Designing a minibinder against a nuclear transport factor 2 family protein

The target is a nuclear transport factor 2 family protein from Actinomycetes, possibly just one domain of it.

Target sequence: MTFTLSELADRAEIEDALHAYAQAQDQDKWQLFDRVFSGDSVIELKGLPVPPLNAEAMRGFLQDFNRTRVTGQHLITNTLIELNGDEARSVSEVFHLTLQTTEQEGVLKRSRGGSLYADAWSRTEDGWRITHRVVTQKHLDESEVEYSPELLQTISAGAGIDWFTVDLKNGGLA

Starting binder sequence: MKKKELIDKLEKKAIKEAKKYLPKNPSILEFYKRLFRAYMESDDVKDFEDVYKYYKEFMKKLKEYKKR

This is the structural model for those sequences.
């Protein structure tokens, strides 16, 4: 299979937007979320009895979830992309792990899971944006874990040092 | 009555109904609560009629879920 230079650029931008979604919530850098979804986007959470969400509702949900998060990771992996002019489709496998505070000091709630993101994309004047996401949850495991004060001291909720100057809207380092 | 008070009231009703049908996994009800709130506080929900409209959509989804 041979990709043109234009196709390689499109694939790179789509992958960067997928990572921006994950980094926005994992690092609480919500300006990255602005690069991900179109204004009229629809997000379906299959397996839950909720209507489709728009991006703003999804952002609000994730931000609320992060209020009690000690740390978290979302790893977007195994992405396949099909380009078709100014439209695209992708599927990604996603692993996530979060630690949440509980009412009991020293006890955290560990949530681990995996899901599939099936995404439809359109090229806009501001770049590629997701227009429709379907999330299928494959597994979810939750447990309580005890962390000593010493161990908690070593854990970071996110990047505390802004040692990157990355302008993702322009696709490069500032 | 303020929009926030209506949302709070309907959230309680939605939670009561959701408990009848949702799996017993401890976090599923919590996800449902947070999703309901995030939806109702989004830009798409501007007034009381929008709150009722989307509350009906949530109840419709619960009924569909029950049939599974």
């Amino acid at each position: 299979m041979t990709f043109t230079l234009s196709e390689l650029a499109d694939r790179a931008e789509i992958e960067d937007a997928l990572h921006a979604y994950a980094q926005a919530q994992d690092q609480d850098k919500w300006q990255l979320f602005d690069r991900v979804f179109s204004g009229d986007s629809v997000i379906e959470l299959k397996g839950l009895p909720v209507p489709p969400l728009n991006a703003e509702a999804m952002r609000g949900f994730l931000q609320d979830f992060n209020r009690t998060r000690v740390t978290g990771q979302h790893l977007i992996t195994n992405t396949l992309i099909e380009l078709n002019g100014d439209e695209a489709r992708s599927v990604s496998e996603v692993f996530h792990l979060t630690l949440q505070t509980t009412e009991q000091e020293g006890v955290l709630k560990r949530s681990r899971g995996g899901s599939l993101y099936a995404d439809a994309w359109s090229r806009t004047e501001d770049g590629w944006r997701i227009t429709h996401r379907v999330v299928t949850q494959k597994h979810l495991d939750e447990s309580e874990v005890e962390y000593s004060p010493e161990l908690l001291q070593t854990i970071s909720a996110g990047a505390g040092i802004d040692w990157f100057t990355v302008d993702l809207k322009n696709g490069g380092l500032a | 009555m303020k929009k926030k008070e209506l949302i709070d009231k309907l959230e309680k009703k939605a939670i009561k109904e959701a408990k009848k049908y949702l799996p017993k996994n401890p976090s599923i009800l919590e996800f449902y609560k947070r999703l309901f709130r995030a939806y109702m506080e989004s830009d798409d929900v501007k007034d009381f009629e929008d709150v009722y409209k989307y509350y009906k959509e949530f109840m419709k989804k619960l009924k569909e879920y029950k049939k599974r």

All structures and binding outcomes here are computed predictions, not laboratory measurements.

The starting binder is the first incumbent, the design to beat. Mutant L35F/S42W/L62I changes its Leu35, which lies against target Leu45, Val50, Leu53 and Phe61, along with Ser42 and Leu62, which touch target Ala57 and Pro49 respectively. It ranks far worse. Binder Trp42 gains a hydrogen bond to target Glu56, but the new ring at 35 misses target Phe61 and may fit poorly where leucine sat.

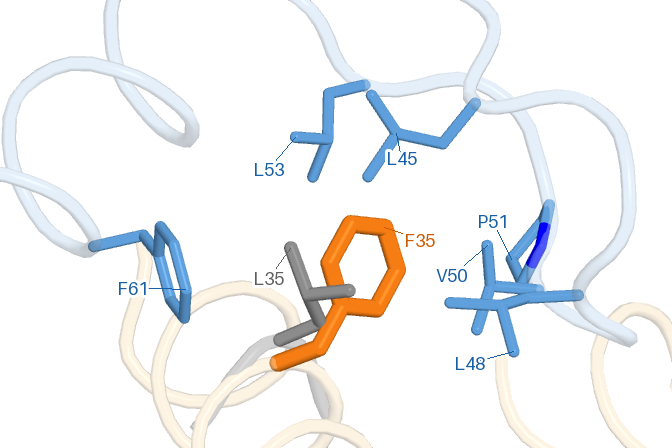
L35F among target Leu45, Val50, Leu53 and Phe61, with the old side chain gray, the new one orange and the target blue. Dashes in these pictures mark polar contacts in a single prediction; the text follows the consensus of the predictions, so the two can differ.

In L22R/F31H/R34K, the binder gives up Leu22, on target Pro49; Phe31, on target Phe65; and Arg34, which touches target Phe61 and forms a salt bridge with Asp64. The result is a much poorer predicted binder. It cannot be placed reliably on the target, so no contacts are available to explain why.

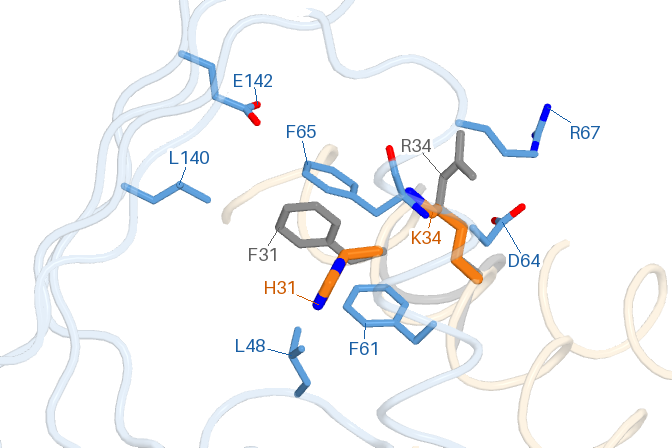
F31H and R34K overlaid on the incumbent's pose, near target Phe61, Asp64 and Phe65.

S27T/F58K/L62V alters binder Ser27, a hydrogen-bond partner of target Glu142, plus binder Phe58 and Leu62, which together cover the target loop of Pro49, Val50 and Pro51. This mutant ranks far worse, and its binding mode is uncertain. A plausible cause is the cost of burying a charged lysine against that nonpolar loop.

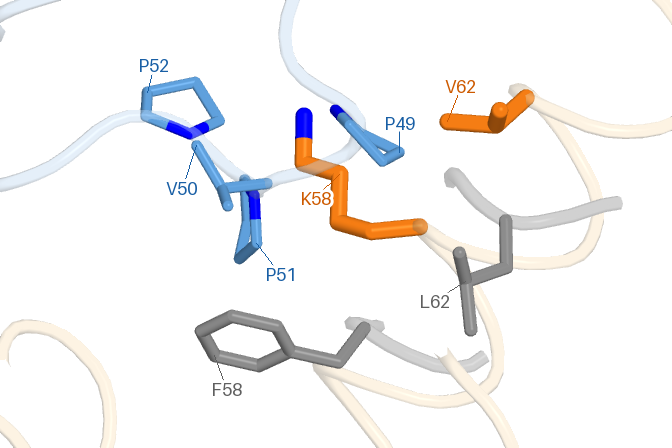
F58K and L62V overlaid on the incumbent's pose, beside target Pro49, Val50 and Pro51.

L35M/A38V/F58L exchanges one hydrophobic side chain for another at binder Leu35, in the target's nonpolar patch; Ala38, on target Phe61; and Phe58, on target Val50 and Pro51. The combination is predicted to be very harmful. Binder Val38 adds target Ala57, but Met35 loses target Leu45 and Leu58 loses target Val50. Shape seems to matter here as well as hydrophobicity.

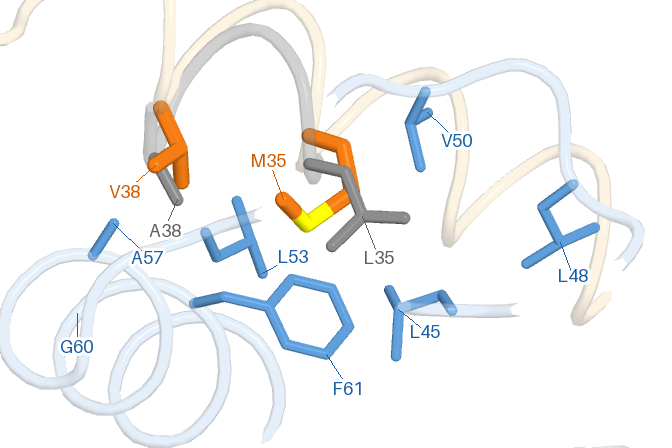
L35M and A38V with target Leu45, Val50, Ala57 and Phe61.

R34E/A38Q/S42E replaces binder Arg34, paired with target Asp64, and the small Ala38 and Ser42, which rest on target Phe61 and Ala57. It ranks far below the incumbent and yields no trustworthy pose. The new glutamates may be repelled by target Asp64 and Glu56, and glutamine may crowd position 38.

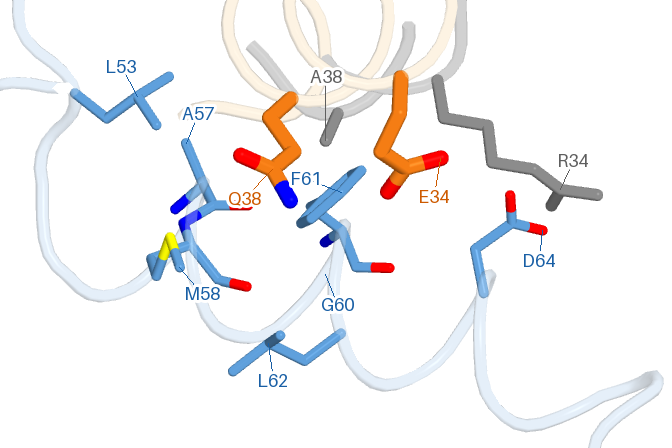
R34E and A38Q overlaid on the incumbent's pose, near target Ala57, Phe61 and Asp64.

In I28L/K46E/K61S, binder Ile28 only grazes target Leu48 and Leu140, binder Lys46 has no lasting contact, and binder Lys61 lies along target Pro49, Val50 and Pro51. The substitutions are predicted to be harmless but bring no gain, so the incumbent stays. Binder Leu28 picks up target Pro49, while Ser61 lets go of target Pro51. These positions appear to allow some variation.

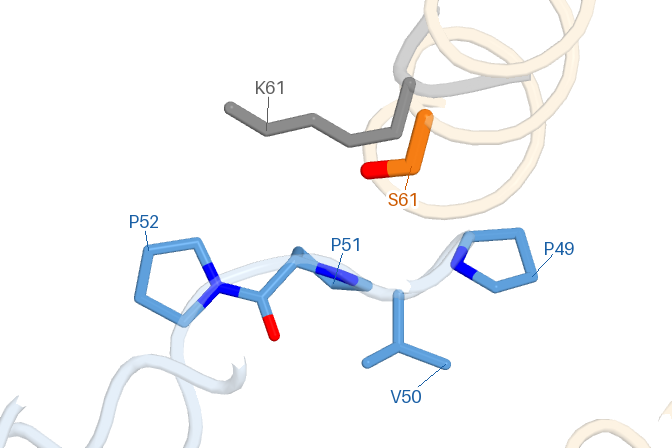
K61S beside target Pro49, Val50 and Pro51.

L22Y/S27I/L35W enlarges binder Leu22, on target Pro49; Ser27, bonded to target Glu142; and Leu35, in the nonpolar patch. Predicted binding is much poorer. Binder Trp35 reaches target Met58 and hydrogen-bonds to the backbone of Pro51, yet binder Tyr39 loses its bond to the backbone of target Pro52, and Ile27 cannot keep serine's hydrogen bond. The bulky indole may win its contacts at its neighbors' expense.

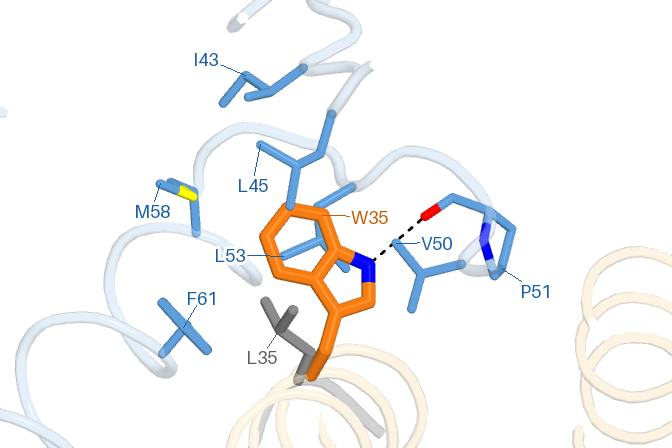
L35W among target Leu45, Pro51, Met58 and Phe61.

R34M/D44T/K61E changes binder Arg34, which pairs with target Asp64 but also sits near the positive target Arg67; binder Asp44, hydrogen-bonded to target Asn54; and binder Lys61, on the target's proline-rich loop. This mutant ranks better and becomes the incumbent, carrying all three substitutions forward. Binder Met34 lies against target Phe61 and Phe65, while Thr44 and Glu61 keep their predecessors' contacts. Covering the aromatic rings and removing a repulsion may outweigh the lost salt bridge, though no single substitution can be credited.

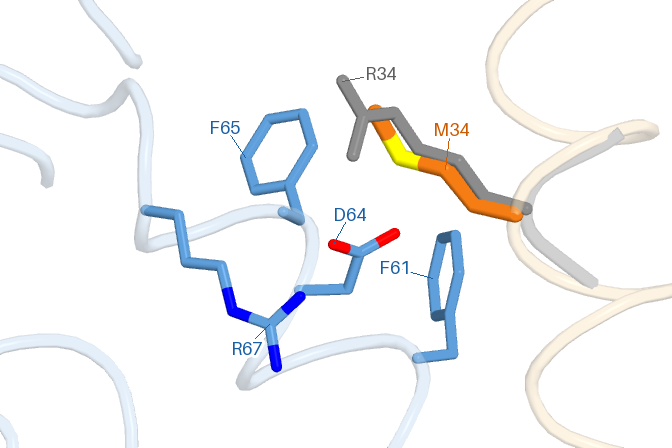
R34M with target Phe61, Asp64, Phe65 and Arg67.

S27R/I28K/Y65F acts on binder Ser27, bonded to target Glu142; Ile28, just brushing target Leu48 and Leu140; and Tyr65, on target Pro49. It is a poorer predicted binder than the new incumbent. Binder Arg27 forms a salt bridge with target Glu142, and Lys28 bonds to the backbone of target Gly47. The arginine also approaches target Lys109, however, and binder Tyr39 slips off target Pro51, which may offset those gains.

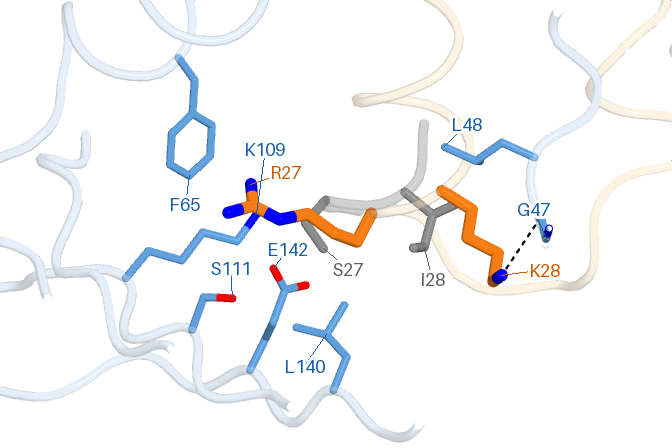
S27R and I28K near target Gly47, Lys109 and Glu142.

F31Y/M34H/F58Y puts polar groups in place of binder Phe31 and Met34, both on target Phe61 and Phe65, and of binder Phe58, on target Val50 and Pro51. The mutant ranks far worse. Binder Tyr31 and His34 hydrogen-bond to target Glu142 and Asp64 respectively, but each leaves one of the target phenylalanines. Polar groups must shed water to bind, and the new bonds probably do not repay that cost and the lost packing.

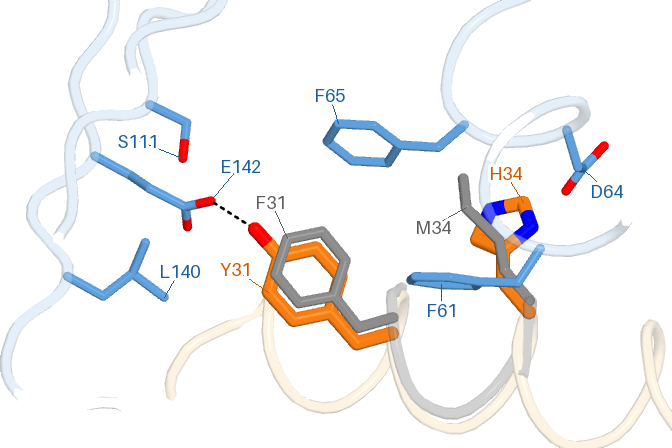
F31Y and M34H with target Phe61, Asp64, Phe65 and Glu142.

S27H/L35H/L62I revisits binder Ser27, at target Glu142; Leu35, now on target Leu45, Val50 and Phe61; and Leu62, on target Pro49. Together they are predicted to be very harmful. The new side chains keep the same partners, so the contacts do not explain the drop. Burying a polar histidine in the nonpolar patch is one possible cause.

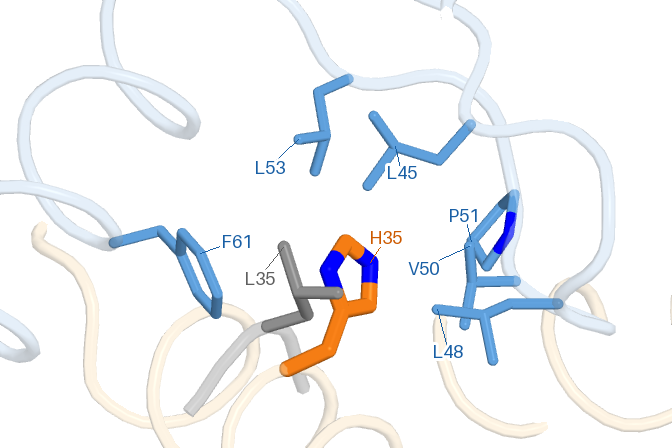
L35H among target Leu45, Val50 and Phe61.

With A38S/E57L/L62K, the changes fall on binder Ala38, Glu57 and Leu62, which touch target Phe61, Pro51 and Pro49 respectively. The mutant ranks worse. Binder Ser38 adds a hydrogen bond to the backbone of target Ala57, and Leu57 stays on target Pro51, but Lys62 hardly reaches target Pro49. Thinner nonpolar cover on the loop may be responsible.

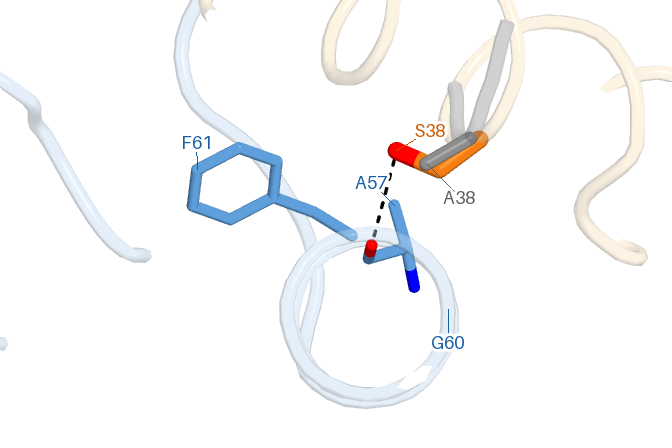
A38S beside target Ala57, Gly60 and Phe61.

Y32E/F58L/L62F reworks binder Tyr32, Phe58 and Leu62, which between them enclose target Pro49, Val50 and Pro51. A far poorer predicted binder results, with no dependable placement on the target. Trading an aromatic ring for a carboxylate beside this loop is a likely problem, although the other substitutions could contribute.

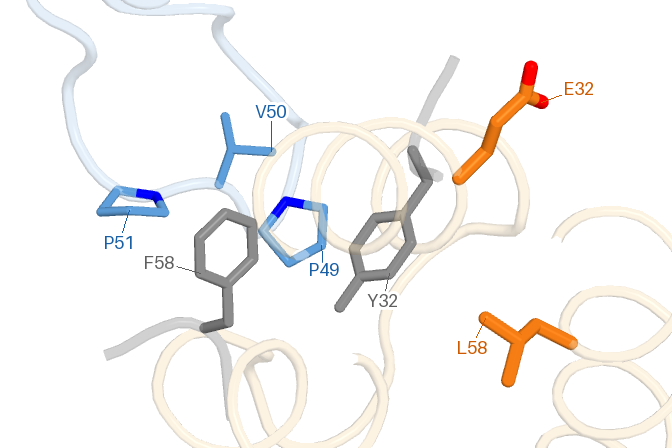
Y32E and F58L with target Pro49, Val50 and Pro51.

N25L/F31Y/L35S changes binder Asn25, which skims target Glu142; Phe31, on target Phe61 and Phe65; and Leu35, on target Leu45, Val50 and Phe61. It ranks much worse. Binder Leu25 finds no stable partner, Tyr31 trades target Phe65 for Leu48, and binder Ser35 falls short of target Leu45. The small, polar serine probably leaves the patch underfilled.

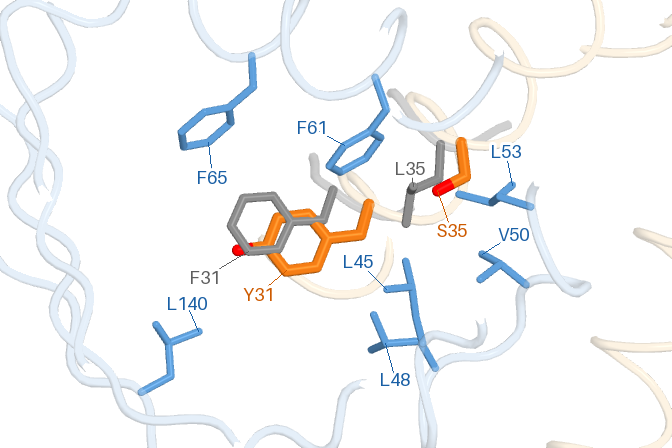
L35S and F31Y near target Leu45, Leu48, Phe61 and Phe65.

F31L/S42T/D43S replaces binder Phe31, on the target's phenylalanine pair; Ser42, on target Ala57; and Asp43, whose backbone bonds to target Glu56 while the two negative charges sit close. The set is predicted to be helpful, and this mutant takes over as incumbent. Binder Leu31 keeps both phenylalanines, Thr42 extends to target Glu56, and binder Ser43 adds a hydrogen bond to that glutamate, although Thr44 loses its bond to target Asn54. Swapping repulsion for a hydrogen bond is a reasonable explanation, but the three effects cannot be separated.

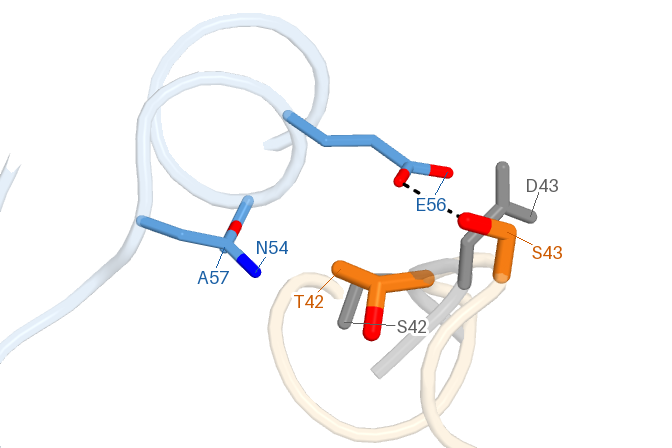
S42T and D43S with target Asn54, Glu56 and Ala57.

E61I/L62M/Y65S alters binder Glu61, which runs along target Pro49 to Pro51, and binder Leu62 and Tyr65, both on target Pro49. Against the new incumbent it ranks far worse. Binder Ile61 and Ser65 keep their partners, but Met62 only brushes that proline and binder Tyr32 loses it. The grip on the loop appears to loosen.

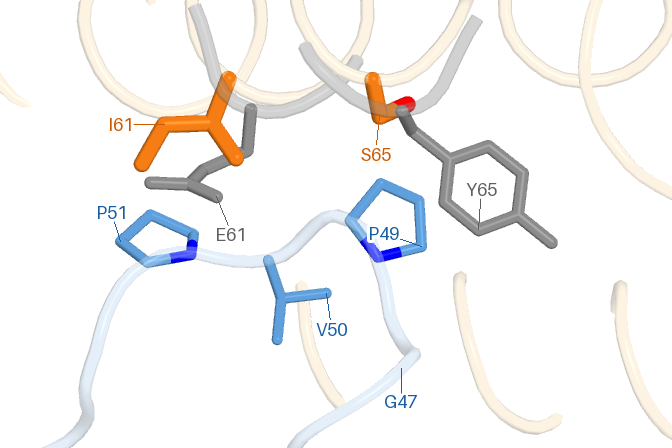
E61I and Y65S beside target Pro49, Val50 and Pro51.

I28V/L31I/R68K involves binder Ile28, in glancing contact with target Leu48; Leu31, on target Phe61 and Phe65; and Arg68, which has no regular partner. The mutant ranks about the same and is not adopted. Contacts at all three positions persist, suggesting that either branched hydrophobe serves at 31.

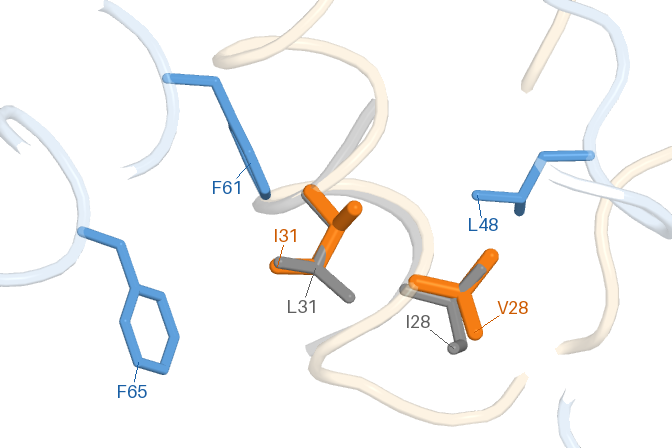
L31I and I28V with target Leu48, Phe61 and Phe65.

The best design overall combines R34M/D44T/K61E with F31L/S42T/D43S. It ranks better than the starting binder, and its interface is predicted with confidence.

Final binder sequence: MKKKELIDKLEKKAIKEAKKYLPKNPSILELYKMLFRAYMETSTVKDFEDVYKYYKEFMKELKEYKKR

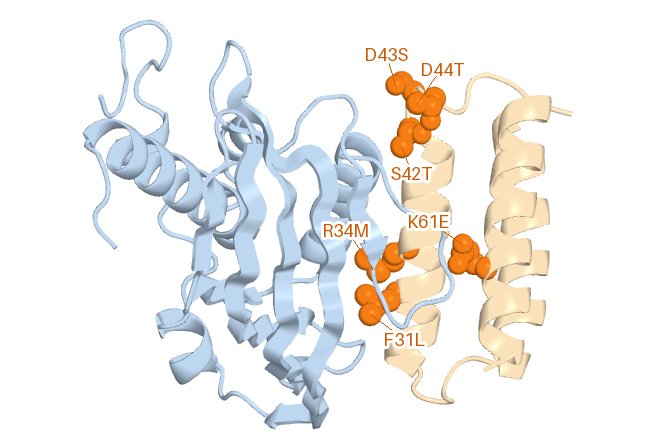
The final complex, with the target pale blue, the binder pale orange and side chains that differ from the start as orange spheres.

The predictions favor a binder that covers this target's nonpolar surface with closely fitting hydrophobic side chains. Target Phe61 and Phe65 are best met by leucine or isoleucine at binder position 31 and methionine at 34, with a small alanine at 38. Binder Leu35 spans target Leu45, Val50 and Phe61, and every mutant replacing it ranks far worse. The target's proline-rich loop is held by binder Tyr32, Tyr39, Phe58, Leu62 and Tyr65, whereas binder position 61 accepts lysine, serine or glutamate.

At the edges, the predictions favor small, neutral polar residues: binder Ser27 facing target Lys109 and Glu142, and binder Thr42 and Ser43 facing target Glu56. They disfavor polar groups in the hydrophobic center, extra bulk at 35 or 38, reduced cover on the loop and like charges across the interface, and an added hydrogen bond does not ensure a better rank. Because the substitutions always come in groups, each preference at a single position remains an inference.